Student: The target is a reverse transcriptase from Caenogastropoda, possibly just one domain of it: MAKLGAEDEQENNPVSLTEMKTIIKSLHRTPQPQDSYHLLSRPQQVVIFRLRTGHNRLNQHLHGKLHVVPSPMCSCGEAEQDTAHILRDCRNHQVLREEIWPMPESLHNKLYGPVAALQRTTNYISRSGLQV

The starting design is a minibinder of 87 residues: RRFFLIDGENVLELVAENGESVEDFIDFILSDGDFSDLKEKLEENSDFLEDLMSEDFFEFESPDDRLEFLLDFIVTIDPSFSKVIEN

Predicted complex (target, then binder):
């Protein structure tokens, strides 16, 4: 990958538009099955995208990338607050998780499953009061 | 709402003046025919991108993190793409 040789005051390793176009052109293209996300409402799509990518308001991201909180740890004290923790382990929401998922559900299916599974995950986030 | 767009030409000035619209962002990035299919997908999903970027905390993300965000968005709206595999 090569920049087009223009250097501005952006010495913080900024990504130029030309470099971005080159990176997008280099993305590996393989036909993929349709993801169920397209069946969700826009608010639901936003939640699922943020959970999948980690670009969210959970402490791992707020601490590690944005530096706006002093710690990546969940208030439960047991782990860093990231997607996996809140969907699978966090004791603060254990009762709600047992209500929403009375039968075991994999983390993968909670994030990449059929539309009903994705909607269930968004319902969990809404009822938990978590800001993602 | 402002986005930092970085380009070896004049993207910084464009962001300062025209970073008010997701459509302007999409048009600027994909302004030629090499990306016509992706541009169409981006335009169809501009409301989605706008909703995703509605939080002020993106002002504090590094350029690399913004790029990763945009690549993740592209892969999400057009699953024929996948992120580069360094295999």
């Amino acid at each position: 990958m090569a920049k087009l040789g223009a250097e501005d005051e952006q010495e913080n390793n900024p990504v130029s538009l030309t470099e971005m176009k080159t990176i997008i052109k280099s993305l590996h293209r393989t036909p993929q099955p349709q993801d169920s996300y397209h069946l969700l409402s826009r608010p639901q799509q936003v939640v699922i995208f943020r959970l999948r990518t980690g670009h969210n308001r959970l402490n791992q991201h707020l601490h590690g990338k944005l530096h706006v909180v002093p710690s990546p740890m969940c208030s439960c004290g047991e782990a860093e607050q990231d997607t996996a923790h809140i969907l699978r382990d966090c004791r603060n929401h254990q009762v709600l998780r047992e209500e929403i998922w009375p039968m075991p559900e994999s983390l993968h299916n909670k994030l990449y499953g059929p539309v009903a599974a994705l909607q269930r995950t968004t319902n969990y986030i809404s009822r938990s009061g978590l800001q993602v | 709402r402002r986005f930092f767009l970085i380009d070896g030409e004049n993207v910084l000035e464009l962001v300062a003046e025209n970073g008010e619209s997701v459509e302007d962002f999409i048009d600027f990035i994909l302004s030629d025919g090499d990306f016509s299919d992706l541009k169409e997908k981006l335009e169809e999903n501009s409301d989605f991108l706008e909703d995703l970027m509605s939080e002020d905390f993106f002002e504090f993300e590094s350029p690399d993190d913004r790029l990763e965000f945009l690549l993740d968005f592209i892969v999400t709206i057009d699953p024929s793409f996948s992120k580069v595999i360094e295999n």

Where do they meet?

Tutor: Binder helices 2 and 4 cover a largely nonpolar patch formed by target Y37, V46 and F49. Acidic binder residues pair with target R42, R50, R57 and K65, while helices 1 and 4 meet the target stretch from L17 to L27. Every structure and binding effect here is a prediction, and nothing has been measured. Each trial changes the binder and is compared with the reference, the best design so far.

Student: The first trial is E61Y. This loop glutamate rests against target L66. What happens?

Tutor: It ranks far better and becomes the reference. Y61 keeps that contact and also lies against target H55 and H61, hydrogen bonding to both. The binder resettles, gaining salt bridges to target R57 and K65. Tyrosine probably suits this spot because it offers both a broad ring for packing and a hydroxyl for the histidines.

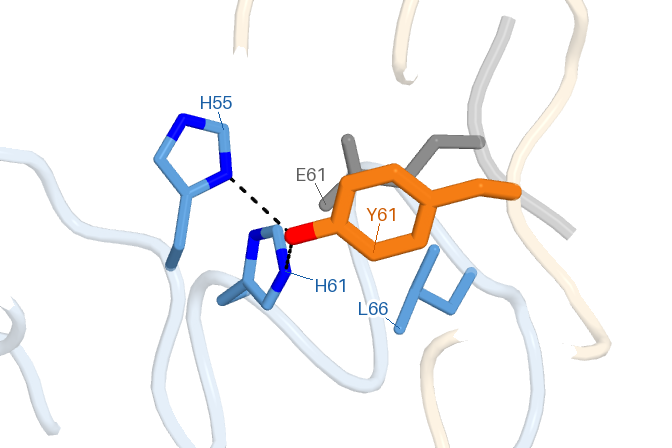
E61Y near target H55, H61 and L66, with the old side chain gray, the new one orange and target residues blue. Only one of the repeated predictions is pictured each time, with dashes for its possible hydrogen bonds; some don't hold up in repeat predictions, and the text doesn't count them.

Student: What about F81Y, in the loop touching target R29?

Tutor: The ranking is about the same, so F81 stays. The tyrosine touches target L27 as well as R29, but its hydroxyl makes no hydrogen bond to the target, which may be why it adds little.

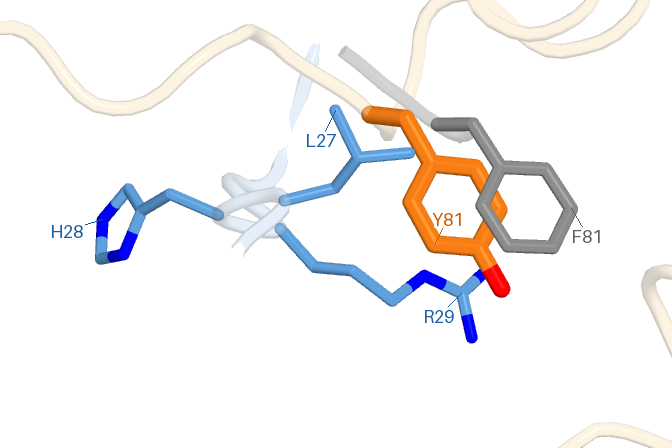
F81Y beside target L27, H28 and R29.

Student: Next is L52F+F57G+Y61E. In helix 2, L52 contacts target V46, F49 and R50. In helix 3, F57 meets target H55, N56, R57 and L66, while Y61 holds the two target histidines and L66.

Tutor: That ranks far worse and is dropped. The binder sits differently: F52 meets target R50 and H55, G57 only grazes target L66, and E61 bonds to target H67. Losing two neighboring rings plausibly undoes the packing, and the return to glutamate fits the first trial, but each change's share is unknown.

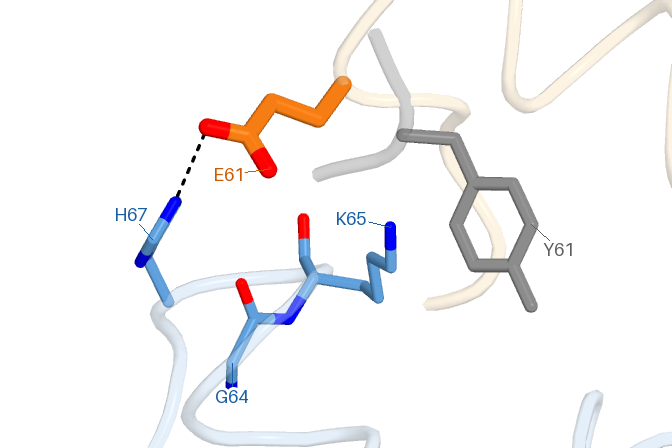
Y61E near target G64, K65 and H67, with the old binder overlaid on the new pose.

Student: And E20M, at a loop residue that just brushes the target's M20?

Tutor: It ranks worse, so E20 remains. The methionine finds no lasting partner, and the binder moves, losing hydrogen bonds to target R42 and R50. Those losses may matter, though the local contacts don't explain them.

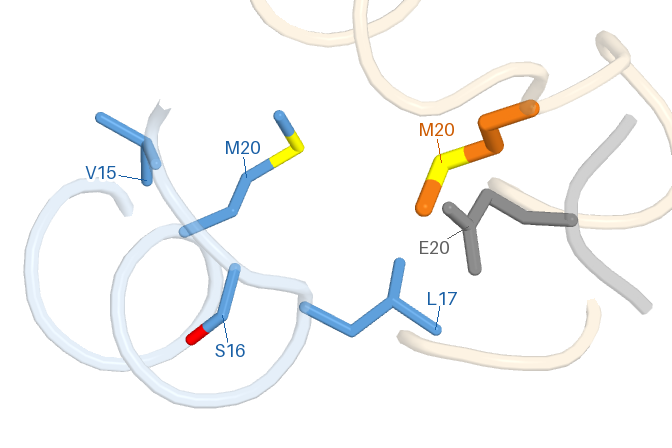
E20M with target V15, S16, L17 and M20.

Student: In helix 2, F48 lies against target Y37, R42, Q45 and V46. How does F48L do?

Tutor: This one ranks better and joins E61Y in the reference. Leucine touches the same residues, while binder E44 and D47 gain contacts with target R42, and binder F73 reaches target F49. A smaller nonpolar side chain seems to let its neighbors settle more snugly.

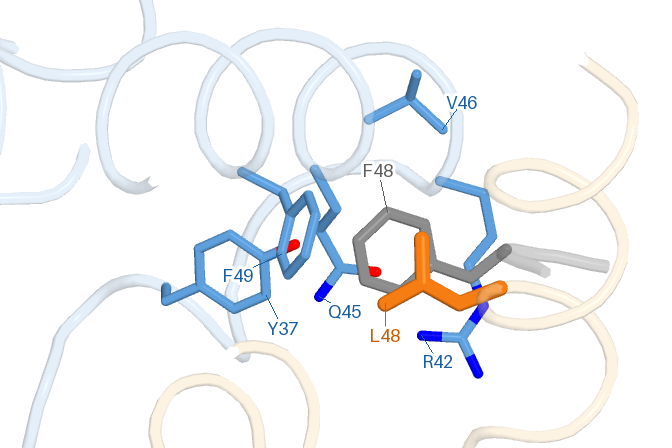
F48L among target Y37, R42, Q45, V46 and F49.

Student: Then comes F28E+D32S+E55D. F28 in helix 1 touches target L17. In the loops, D32 pairs with target K25, and E55 with target R50 and R57.

Tutor: It comes out roughly level, and the reference stands. E28 and S32 let go of the target, but D55 keeps both salt bridges despite its shorter reach. Either the lost contacts matter little, or new ones compensate, such as binder F25 against target L17 and K21.

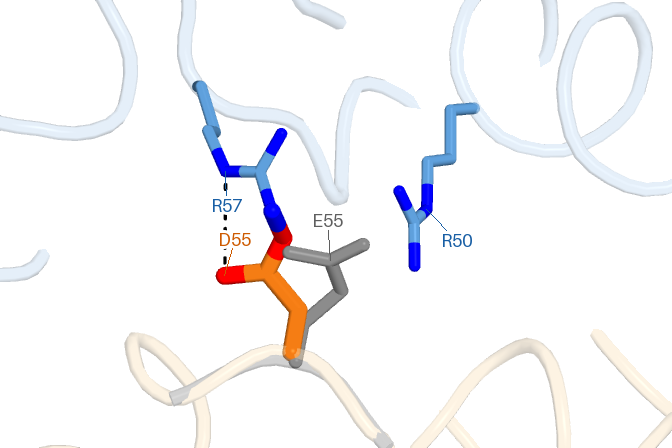
E55D with target R50 and R57.

Student: What does L48Y do, where the leucine sits among target Y37, R42, Q45 and V46?

Tutor: The design ranks worse, and leucine stays. Tyrosine hydrogen bonds to target Y37 and the Q45 backbone, yet binder E44 and D47 lose their hold on target R42. The bulky ring likely costs more nearby than its new bonds return.

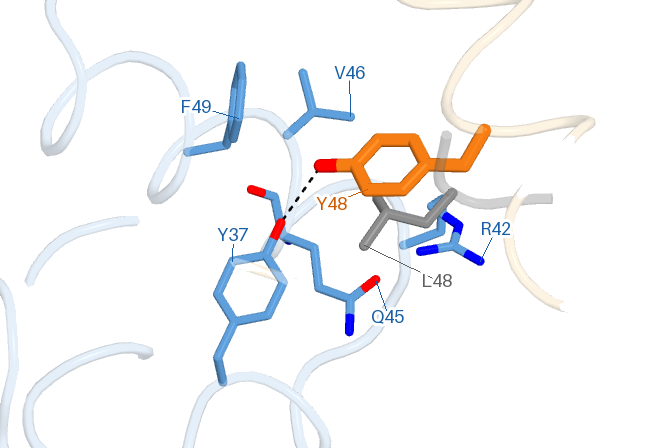
L48Y among target Y37, R42, Q45, V46 and F49.

Student: How about F4V+I29W+I85Y? F4 and I85, in strands 1 and 3, have no consistent target partner, and I29 in helix 1 skims target I24.

Tutor: The ranking hardly moves, so none is kept. V4 grazes target I23, W29 lightly meets target L17 and M20, and Y85 stays unengaged. Such glancing contacts probably bury too little surface to help.

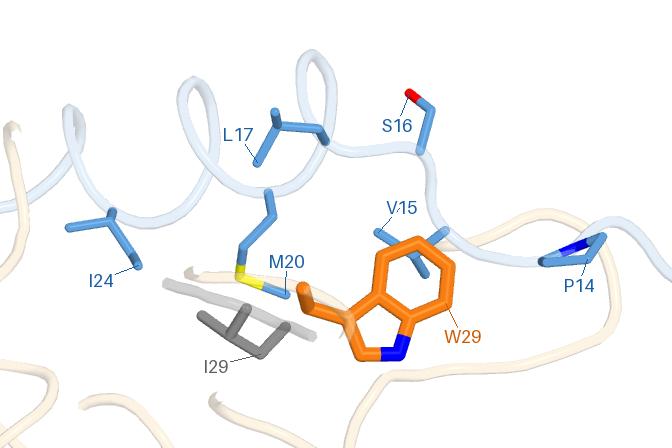
I29W near target P14, V15, S16, L17, M20 and I24.

Student: E86 in strand 3 also lacks a regular target contact. Does E86V matter?

Tutor: It ranks about the same and is set aside. Valine doesn't engage the target either, so this charge appears dispensable for the interface.

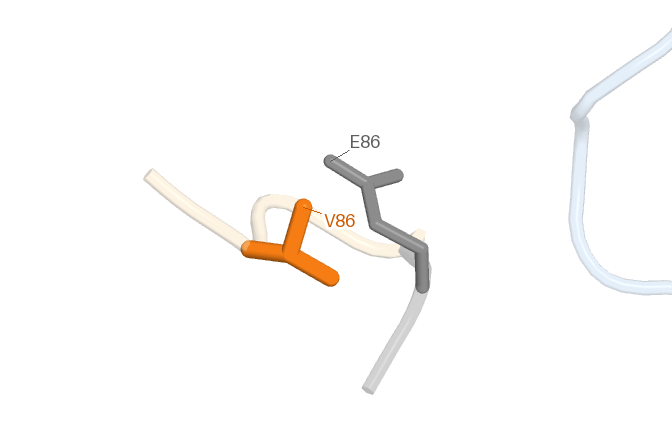
E86V with the old binder overlaid on the new pose and no target residue near enough to draw.

Student: F81Y comes up again, now with L48 in place and F81 touching target L27 and R29.

Tutor: Again it is about even, and F81 stays. Tyrosine keeps both partners, suggesting that either ring serves. A hydrogen bond from binder S82 to the backbone of target H28 disappears without evident cost.

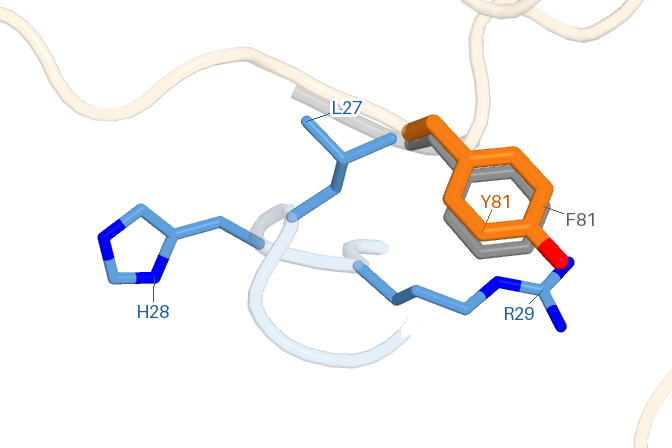
F81Y alongside target L27, H28 and R29.

Student: In helix 4, T76 leans on target Y37 and F49. What comes of T76V?

Tutor: There is no real difference in rank, so threonine remains. Valine has nearly the same shape and touches the same rings, so shape may count for more here than the hydroxyl does.

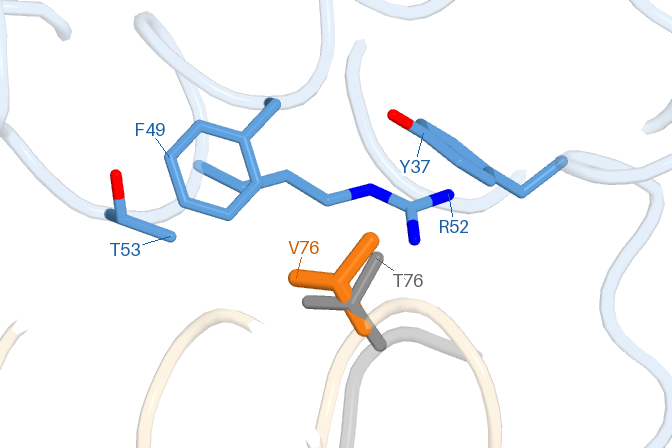
T76V with target Y37, F49, R52 and T53.

Student: Consider R2H+F69W+P79L. R2 in strand 1 has no stable partner, F69 in helix 4 presses against target F49 and H55, and loop residue P79 brushes target Q32 and D35.

Tutor: The combination ranks far worse and is discarded. The binder can't be placed reliably, so there are no new contacts to interpret. Tryptophan might crowd the interface, or losing proline might loosen the loop, but no single change can be blamed.

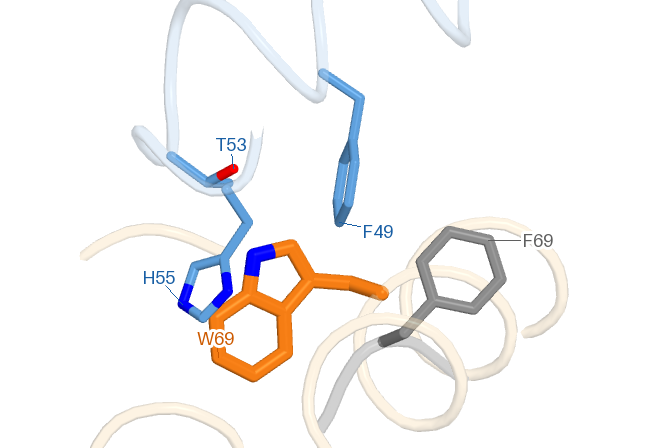
F69W with target F49, T53 and H55.

Student: What about F35W, in the loop that rests on target I24 and K25?

Tutor: It ranks about level with the reference, which is retained. Tryptophan gives up those contacts and only skims target L27. That suggests this loop carries little of the interface.

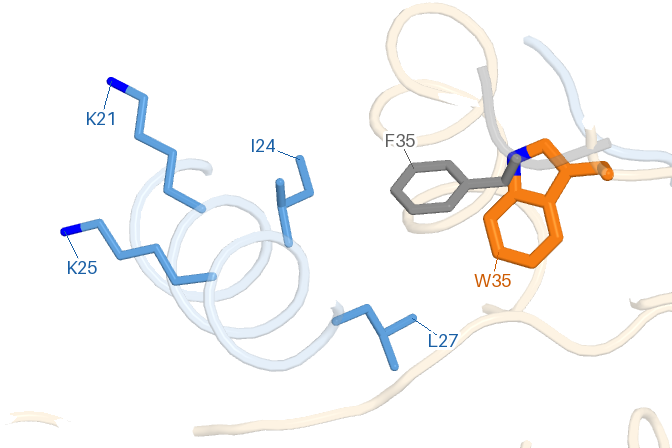
F35W near target K21, I24, K25 and L27.

Student: Now take I29L+L48F+F81Y. I29 grazes target I24, L48 meets target Y37, R42, Q45 and V46, and F81 touches target L27 and R29.

Tutor: Together they rank worse and aren't kept. L29 brushes target K21 and I24, and the other two keep their partners, but binder E44 and D47 lose contacts with target R42. L48F is the likeliest cause, since it reverses an earlier gain and F81Y alone is neutral. I29L isn't tested separately.

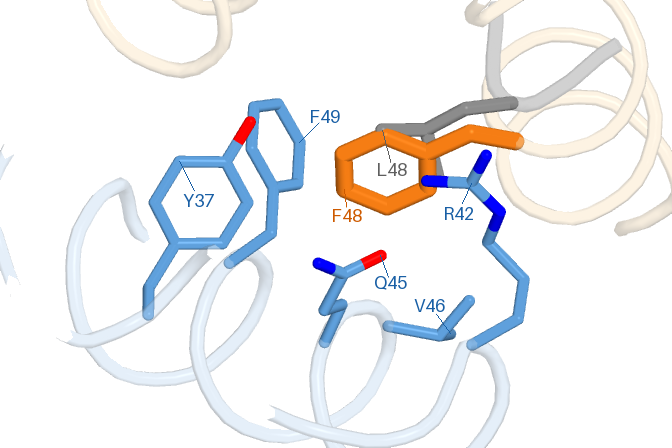
L48F among target Y37, R42, Q45, V46 and F49.

Student: R2K+F3Y+D7P changes three residues of strand 1, none in lasting contact with the target. How does it fare?

Tutor: Much like the reference, so nothing carries forward. Y3 now lies against target P14 and V15, while K2 and P7 remain unengaged. The added contact may be too peripheral to count, or be offset by the other changes.

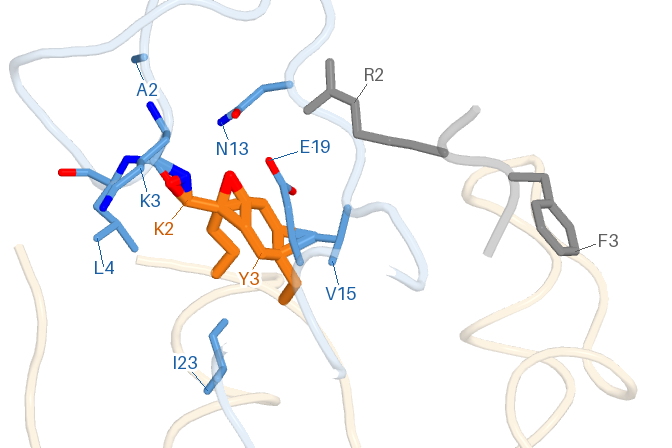
F3Y and R2K near target residues including N13, V15, E19 and I23, with the old binder overlaid on the new pose.

Student: And L48Q, replacing the leucine that touches target Y37, R42, Q45 and V46?

Tutor: Glutamine ranks worse, leaving L48 in place. It hydrogen bonds to target Y37 and still meets Q45, but loses R42 and V46. Binder E44, N45 and D47 also lose contacts with target R42. A polar amide is apparently a poor substitute for leucine's nonpolar packing.

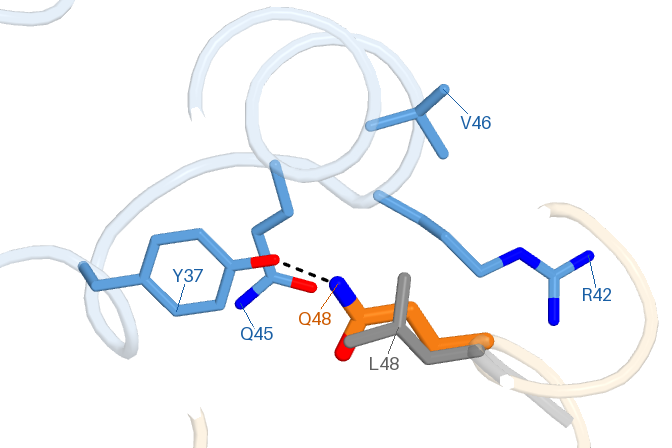
L48Q among target Y37, R42, Q45 and V46.

Student: What of F25S+D72Y+S82T? F25 in helix 1 touches target M20. D72 in helix 4 meets target F49 and T53 and hydrogen bonds to H55. S82 in strand 3 bonds to the backbone of target H28.

Tutor: This ranks better and becomes the reference. S25 leaves the target, Y72 covers target F49, T53 and H55 without the hydrogen bond, and T82 rests on target L27. As the binder shifts, its R2 pairs with target E19 and its I6 meets target I23, though its R1 comes near the like charge of target K65. A ring may suit the surface around target F49 better than a carboxylate, but the credit belongs to the three changes together.

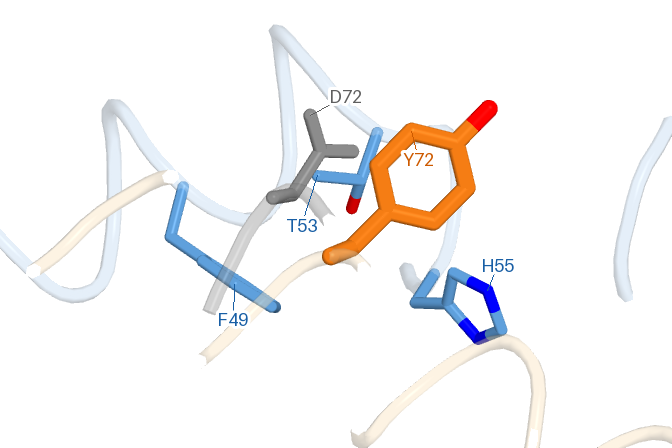
D72Y with target F49, T53 and H55, the old binder overlaid on the new pose.

Student: Which design is best overall?

Tutor: That one, carrying F25S+F48L+E61Y+D72Y+S82T. It ranks far better than the start, and its interface is predicted with confidence. Its sequence is: RRFFLIDGENVLELVAENGESVEDSIDFILSDGDFSDLKEKLEENSDLLEDLMSEDFFEFYSPDDRLEFLLYFIVTIDPSFTKVIEN

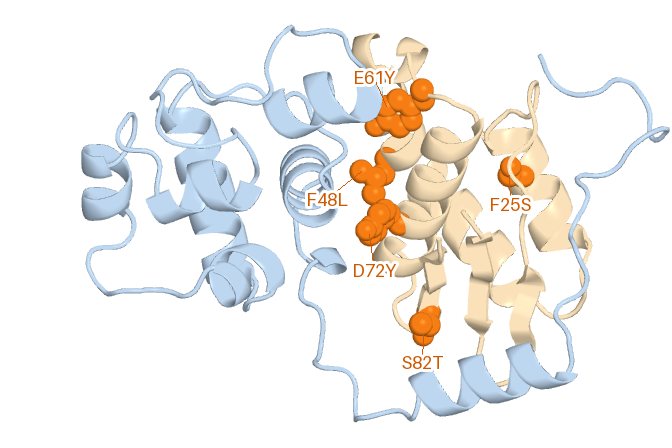
The whole final complex, with the target pale blue, the binder pale orange and side chains that differ from the start as orange spheres.

Student: So what does this target want from a binder?

Tutor: The predictions most clearly favor tyrosine at binder position 61, packing and hydrogen bonding with target H55 and H61. At position 48 they favor a compact nonpolar side chain, with leucine ahead of phenylalanine, tyrosine and glutamine, even though the last two add hydrogen bonds.

The best design also surrounds target F49 with binder L52, F69, Y72, F73 and T76, and sets binder F57 against target N56, R57 and L66. Around that core, binder D47, E55, D56, D65 and E68 offer negative charges to target R42, R50, R57 and K65. Most of these positions aren't tested singly, so their roles are inferred from contacts.

The predictions argue against methionine at binder position 20 and against removing the rings at 57 and 61 together. They also suggest caution about enlarging binder F69, though that rests on a combined trial. Single changes at binder positions 35, 76, 81 and 86 are tolerated but bring no predicted gain.